The binder, a nanobody, covered a stretch of β-strands and adjoining loops on a bacterial polymer-forming cytoskeletal protein. This surface mixed acidic side chains and threonines with small nonpolar patches and exposed backbone. All structures here were computer models, and every effect on binding was predicted from them rather than measured.

Target sequence: MQHGAHIGPSVVVKGDVSAREPITIAGRVEGTIDVSGQIVTIESGSQVHADITAAGIVVGGTIKGTLVAEDRIELRGSAEIDGDLTAPRVAVADGAILRGRVDIAGSRKADLARAS

Starting nanobody: QVQLQESGGGLVQPGGSLRLSCTASESIRRLIYMGWYRQISGKERELVARIAGRSTLTDYSDSVKGRFTITRDNTKNTVYLQMNSLKRGDTAVYYCNATIAYNYSRYDIWGQGTQVTVSS

This is the structural model for those sequences.
């Protein structure tokens, strides 16, 4: 378990979640998630209906909303996302489902040639 | 409702400089990008420069790289576009843009535009 906040599988949050520490979400969140300078991890089985902003976002669960990462978004094979992603780098594992746009922030021809 | 106010456009000779500013009427929640697009007569609106809402990451179109610089003052809800070494091809209406995350989607907010004319 990562050191930080943990929203367990039976927890339901309706509202705004903000933190300056890593957060792992295994439950249900409806609203917004804003994690300054840290990683948000959305576990398999979670249900998130939120706009998410963090330094990094790791997705293993179900999301409806926008994802904005300062550094990186990583989609595990169990991820299902309905919405738009914005980040400098996006990694997608085999099996992940994304319905929406991927906007690679700061990318240019040189950045794309180095793989994002 | 957030409004964007541009200023700084005008007439300048080739090789000259202008500084555009764009001020948001209030702090913008969940800002993804703020920056500038332009519409050259007869063409579609195109990105000029943008800066990320929560970092210093910037994007420039290839045609302005090295000549234009975008900066941000968060205390004034303002972004600036310093335009140096202006060319006749830079003549356009310049629009301030803010891209936000709202209601689980991305939305664009646009200013009214300011004319930049590069002519001798």
């Amino acid at each position: 378990m990562q050191h930080g906040a943990h929203i367990g599988p039976s927890v339901v949050v309706k509202g705004d979640v903000s933190a300056r520490e890593p957060i792992t979400i295994a439950g249900r969140v409806e609203g917004t998630i804003d994690v300054s300078g840290q990683i948000v991890t959305i576990e398999s089985g979670s249900q998130v209906h939120a706009d998410i902003t963090a330094a990094g976002i790791v997705v293993g669960g179900t999301i409806k909303g926008t994802l904005v990462a300062e550094d990186r978004i990583e989609l595990r094979g169990s991820a299902e996302i309905d919405g738009d992603l914005t980040a400098p780098r996006v990694a997608v594992a085999d099996g992940a489902i994304l319905r929406g746009r991927v906007d690679i922030a700061g990318s240019r021809k040189a950045d794309l040639a180095r793989a994002s | 409702q957030v409004q964007l106010q541009e200023s700084g456009g005008g007439l300048v000779q080739p090789g000259g400089s202008l500084r555009l500013s764009c001020t948001a009427s209030e702090s913008i929640r969940r800002l993804i990008y703020m920056g500038w697009y332009r519409q050259i007569s007869g063409k579609e609106r195109e990105l000029v420069a943008r800066i990320a809402g929560r970092s210093t990451l910037t994007d420039y179109s290839d045609s302005v790289k090295g000549r234009f610089t975008i900066t941000r003052d968060n205390t004034k809800n303002t972004v600036y576009l310093q335009m140096n070494s202006l060319k006749r091809g830079d003549t356009a209406v310049y629009y301030c843009n803010a891209t936000i995350a709202y209601n689980y989607s991305r939305y664009d907010i646009w200013g009214q535009g300011t004319q930049v004319t590069v002519s001798s």

Numbering runs sequentially along each chain and follows no antibody scheme. Residues belong to the nanobody unless identified as the target's. Each design was made from the best one so far, called the template, and compared with it.

## Design 1

N to S at position 103 and Y to T at position 104 altered CDR3. N103 had grazed target D51, while Y104 had packed against target H49, A50 and G65 and hydrogen-bonded to D51 through its backbone. The design greatly underperformed in silico. No reliable pose emerged, possibly because threonine could not cover the same surface as an aromatic ring.

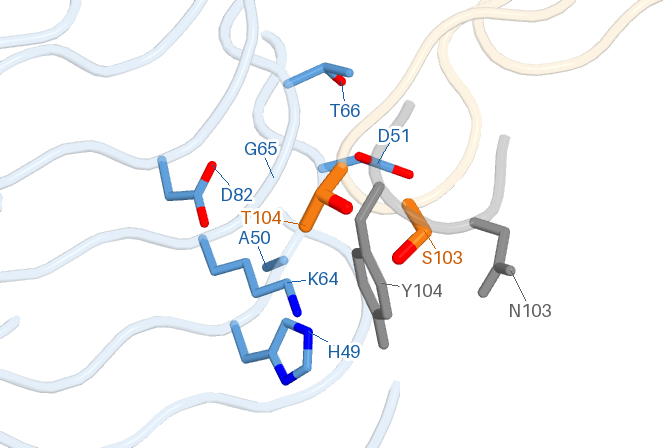
The swaps at 103 and 104 are overlaid on the template's pose near target H49 and D51, with old side chains gray, new ones orange and target residues blue. Dashes in these pictures mark polar contacts in a single prediction; only those that persist from model to model count as bonds in the text.

## Design 2

A to S at position 101 accompanied R to G at position 106. A101 had rested on target D51 and T66, and R106 had contacted target D84 and T86 and formed a salt bridge with D103. The pair was predicted to impair binding severely. The nanobody could not be placed with confidence, perhaps reflecting lost arginine contacts or a more flexible CDR3.

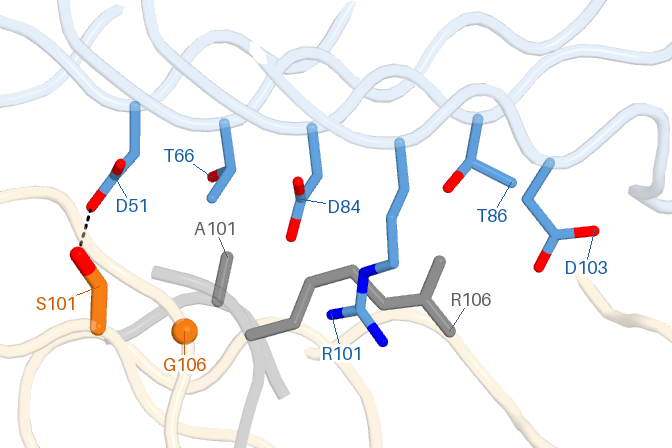
The swaps at 101 and 106 appear with target D51, T66, T86 and D103.

## Design 3

The swaps were R to K at position 29, in CDR1, and Y to Q at position 104. R29 had no lasting contact, whereas Y104 had lain against target H49, A50 and G65. Predicted binding fell sharply. There was no dependable pose, and losing the ring seemed a likelier cause than the conservative lysine swap.

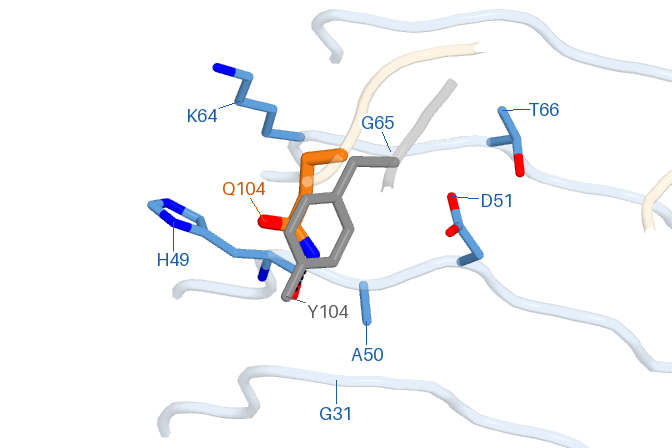
Y to Q at position 104 is shown beside target H49, A50 and G65.

## Design 4

Y to F at position 33, in CDR1, was paired with L to F at position 57, in CDR2. Y33 had touched target T86 and A105, and L57 target P88 and A105. This design fell far below the template in silico. Its placement was uncertain, leaving both the missing hydroxyl and the added bulk as possible causes.

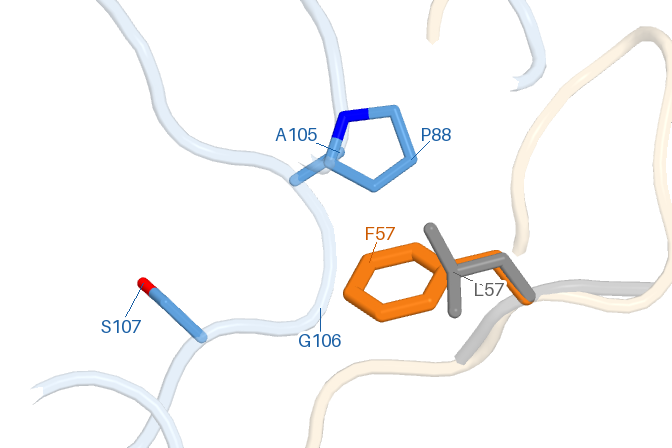
L to F at position 57 is overlaid on the template's pose near target P88 and A105.

## Design 5

Y to R at position 33 came with T to D at position 58. Y33 had sat against target T86 and A105, and T58 had only brushed target G106. A large loss of binding was predicted. No convincing complex formed in the model, and a flexible, charged arginine may have been a poor substitute for the ring.

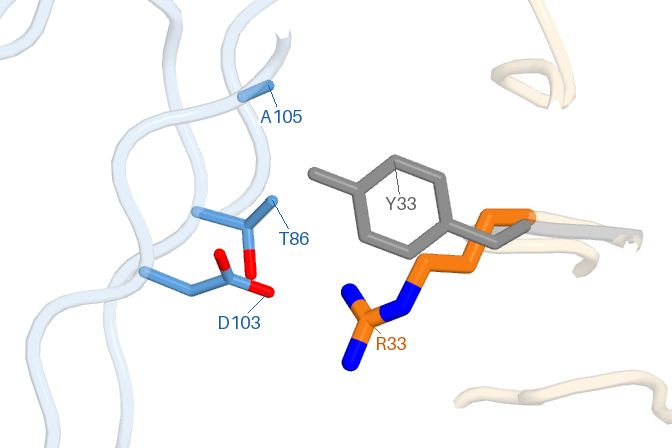
Y to R at position 33 is overlaid on the template's pose near target T86, D103 and A105.

## Design 6

This design combined R to W at position 30 with D to N at position 59. R30 had packed against target T32 and D51 and hydrogen-bonded to T53 and nearby backbone. D59 had bonded to the backbone of target G106 and S107. The design underperformed heavily in silico. It lacked a reliable pose, plausibly because hydrogen bonding was disturbed at both sites.

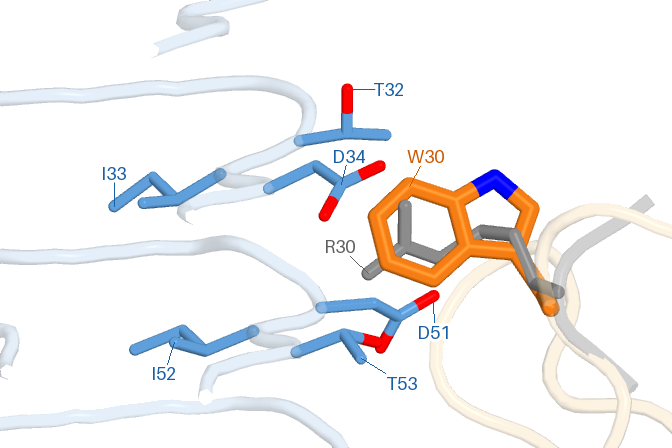
R to W at position 30 appears with target T32, D51 and T53.

## Design 7

R to E at position 29 and D to R at position 59 each reversed a charge. Of the old residues, only D59 had steadily engaged the target, at G106 and S107. The swaps were predicted to impair binding greatly. The pose was unresolved, but arginine cannot accept hydrogen bonds from backbone amides as aspartate does, which may have contributed.

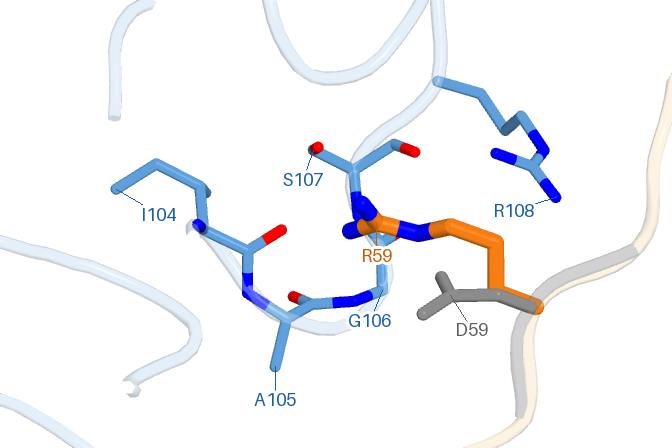
D to R at position 59 is overlaid on the template's pose near target G106, S107 and R108.

## Design 8

R to K at position 29 was joined by L to V at position 57. R29 had lacked a steady partner, and L57 had leaned on target P88 and A105. The design outperformed the template in silico.

K29 likewise made no lasting contact, V57 kept target A105, and Y33 gained a hydrogen bond to target D103. The shorter valine may have let neighboring residues settle, although neither swap was tested alone. Both were carried forward in the new template.

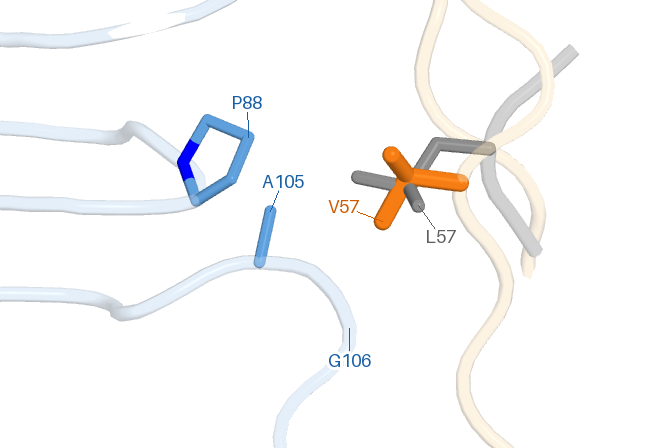
L to V at position 57 is shown with target P88, A105 and G106.

## Design 9

I to T at position 32 and R to I at position 50 came next. I32 had packed against target V68 and T86, and R50 had formed a salt bridge with target D103. Computed binding was much poorer. No trustworthy pose remained, consistent with losing nonpolar packing, charge pairing or both.

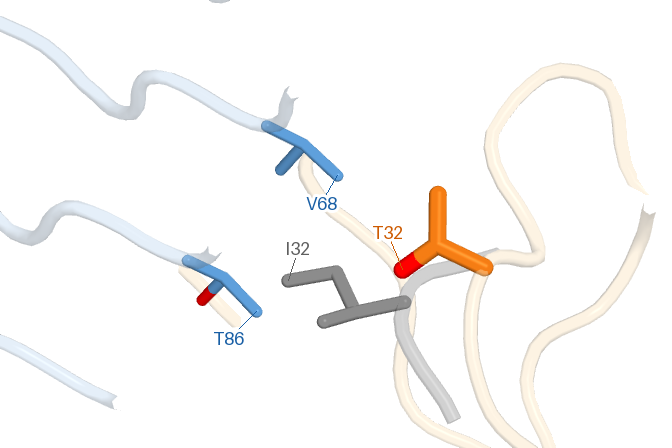
I to T at position 32 is overlaid on the template's pose near target V68 and T86.

## Design 10

A to L at position 52, in CDR2, was combined with S to G at position 105, in CDR3. A52 had made no persistent contact, and S105 had skimmed target D51 and T66. Together the swaps were predicted to improve binding.

The pose shifted, with L52 packing against target E70, P88 and A105, and the G105 backbone hydrogen-bonding to target T66. R54 traded its packing and its salt bridge with target D34 for a backbone hydrogen bond to target E70. S55 also met target E70, and R30 packed against target T53. Leucine probably filled unused space, while glycine may have eased the backbone's approach. Both swaps entered the template.

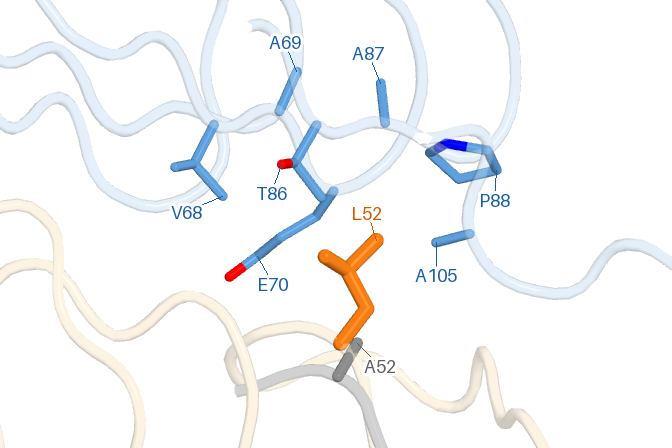
A to L at position 52 appears among target E70, P88 and A105.

## Design 11

L to P at position 52 accompanied Y to Q at position 104. L52 had covered target E70, P88 and A105. In this template, Y104 had packed against target H49, A50, K64 and G65 and hydrogen-bonded to H49, D51 and T66. The design underperformed by a wide margin in silico. No pose was credible; proline may have distorted CDR2, and glutamine lacked the ring's broad face.

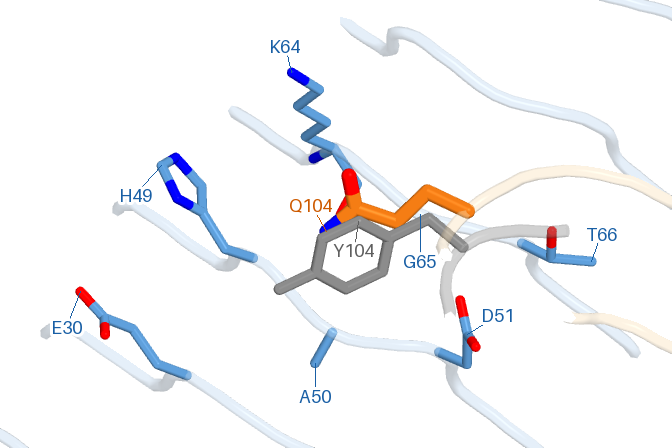
Y to Q at position 104 is shown near target H49, K64 and G65.

## Design 12

The swaps were L to W at position 52 and T to P at position 58. L52 had touched target E70, P88 and A105, while T58 had scarcely reached target G106. Binding was predicted to suffer greatly.

In a shifted pose, W52 lay on target V68, T86, P88 and A105, and P58 had no stable contact. R106 regained its salt bridge with target D103, but R54 and S55 lost target E70, and Y33 lost target T86. The bulky indole or the rigid proline may have displaced CDR2.

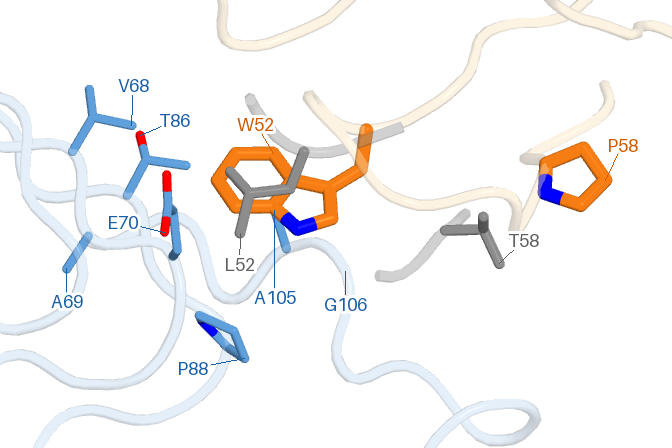
The swaps at 52 and 58 appear with target V68, E70, P88 and G106.

## Design 13

V to E at position 57 was paired with D to S at position 59. V57 had rested on target P88 and A105 in this template, and D59 had bonded to the backbone of target G106. The design underperformed in silico.

E57 lay against target A105 and G106, S59 only grazed target G106, and Y104 lost target K64. Glutamate probably suited the nonpolar patch less well, and serine did not reproduce the aspartate's hydrogen bond.

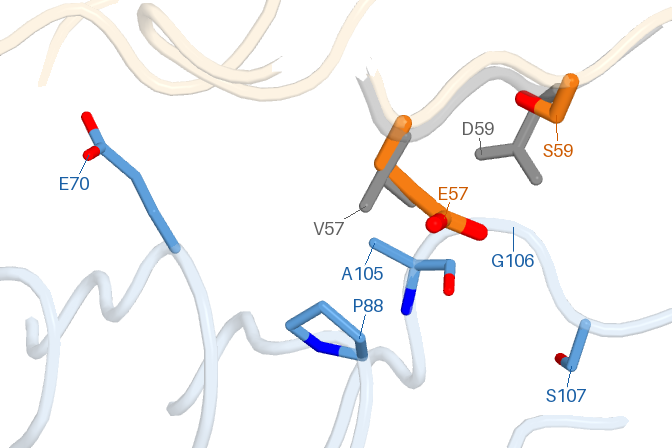
The swaps at 57 and 59 are shown beside target P88, A105 and G106.

## Design 14

L to I at position 52 came with Y to H at position 104. L52 had contacted target E70, P88 and A105, and Y104 had spanned target H49, A50, K64 and G65. The pair was predicted to impair binding strongly.

I52 touched target T86, A87 and A105 instead. H104 bonded to target D51 and kept G65 but lost H49, A50, K64 and T66, while R30 lost target T53. Despite their similar chemistry, the replacements apparently had less suitable shapes.

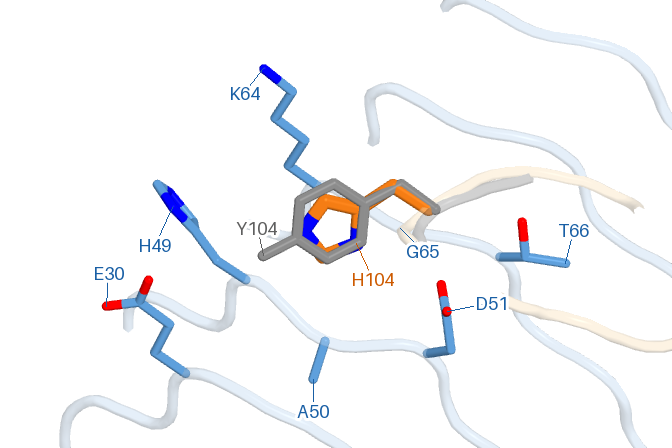
Y to H at position 104 appears with target H49, D51 and G65.

## Design 15

This design carried Y to R at position 33 and L to I at position 52. Y33 had packed against target T86, D103 and A105 and hydrogen-bonded to D103, with L52 nearby on target E70, P88 and A105. It badly underperformed the template in silico. No clear pose was found, perhaps because both swaps disturbed packing around target A105.

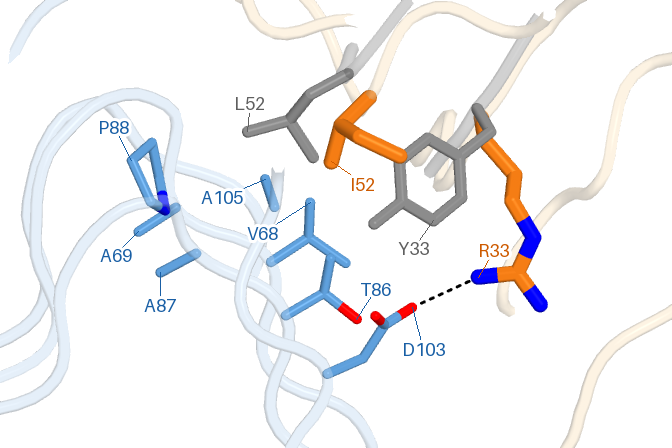
The swaps at 33 and 52 are shown around target T86, P88, D103 and A105.

## Design 16

G to I at position 53 was combined with Y to F at position 102. The old residues had only brushed target E70 and D51, respectively. Predicted binding declined.

I53 packed against target T53, V68 and E70, F102 stayed peripheral, and R106 regained its salt bridge with target D103. However, R54 and G105 lost their backbone hydrogen bonds, and R30 lost target T53. The added bulk may have cost more than its packing returned.

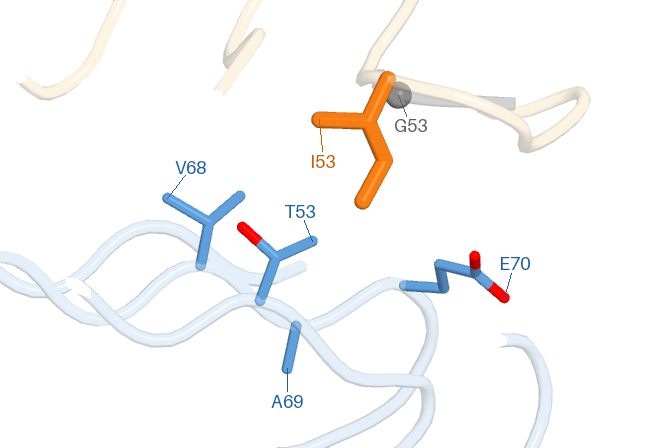
G to I at position 53 appears beside target T53, V68 and E70.

## Design 17

D to N at position 59 accompanied A to H at position 101. D59 had bonded to the backbone of target G106, and A101 had fitted against target D51 and T66. A steep drop in binding was predicted.

N59 made only glancing contacts. H101 added packing on target I52 and V68 and hydrogen bonds to T53 and T66. Yet R30 lost target T53, and Y104 lost target K64 and T66, suggesting that histidine crowded its neighbors.

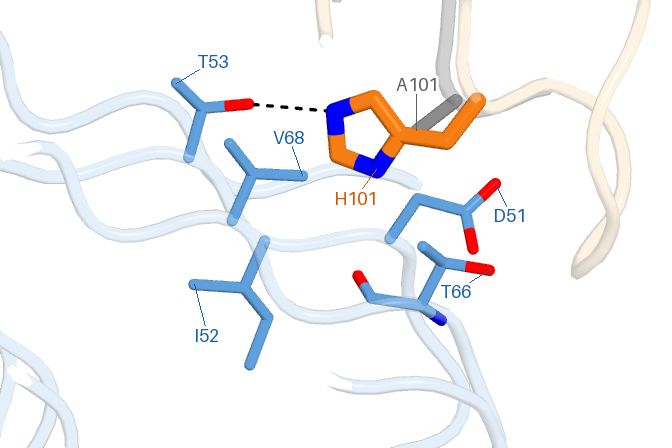
A to H at position 101 is shown with target D51, T53, T66 and V68.

## Design 18

L to A at position 52 restored the starting residue, alongside Y to D at position 102. L52 had lain on target E70, P88 and A105, and Y102 had lightly touched target D51. The design greatly underperformed in silico. It had no dependable pose, which could reflect lost leucine packing or repulsion between D102 and target D51.

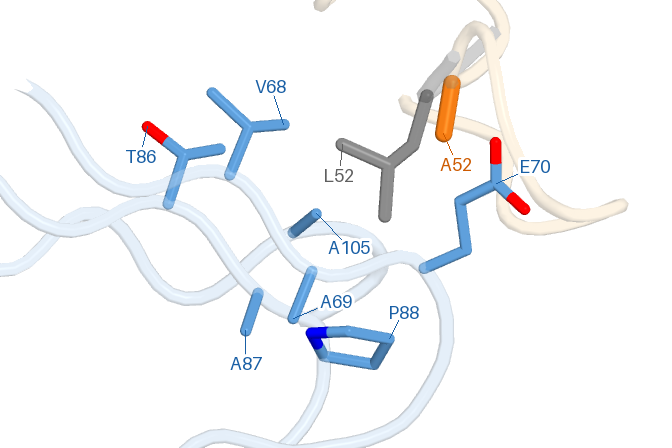
L to A at position 52 is overlaid on the template's pose near target E70, P88 and A105.

## The best design and what the target favored

Design 10 was the best overall and far outperformed the starting nanobody in silico. It carried R to K at position 29, A to L at position 52, L to V at position 57 and S to G at position 105.

Final sequence: QVQLQESGGGLVQPGGSLRLSCTASESIKRLIYMGWYRQISGKERELVARILGRSTVTDYSDSVKGRFTITRDNTKNTVYLQMNSLKRGDTAVYYCNATIAYNYGRYDIWGQGTQVTVSS

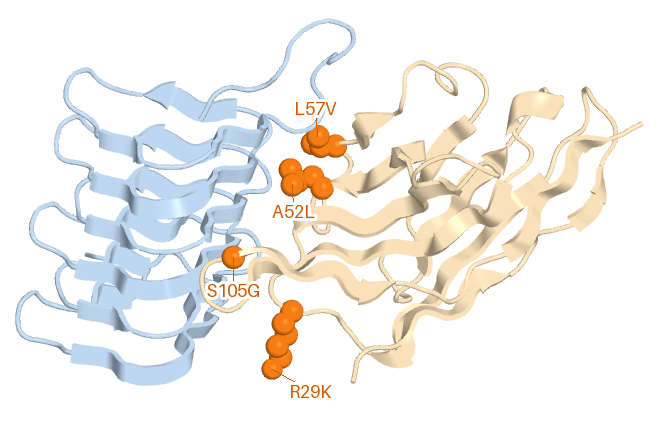
The whole final complex is shown with the target pale blue, the nanobody pale orange and side chains that differ from the start as orange spheres.

Because swaps always came in pairs, preferences at single positions remained inferences. In CDR3, the predictions favored tyrosine at 104, lying across target H49, A50, K64 and G65, with small residues at 101 and 105. This arrangement allowed backbone hydrogen bonds to target D51 and T66. In CDR2, they favored moderately sized aliphatic residues, L52 and V57, against target P88 and A105.

The favored design also kept R30 on target T32 and T53, and nonpolar I32 on target V68 and T86. Polar partners completed the interface: Y33 and positively charged R50 engaged target D103, and D59 bonded to the backbone of target G106.

The predictions argued against replacing Y33, D59 or Y104, placing proline at 52 or 58, or adding acidic residues at 57, 58 or 102. They also disfavored large rings at 52, 57 or 101 and extra bulk at 53. New contacts did not by themselves improve predicted binding, particularly when established packing and backbone hydrogen bonds were lost in exchange.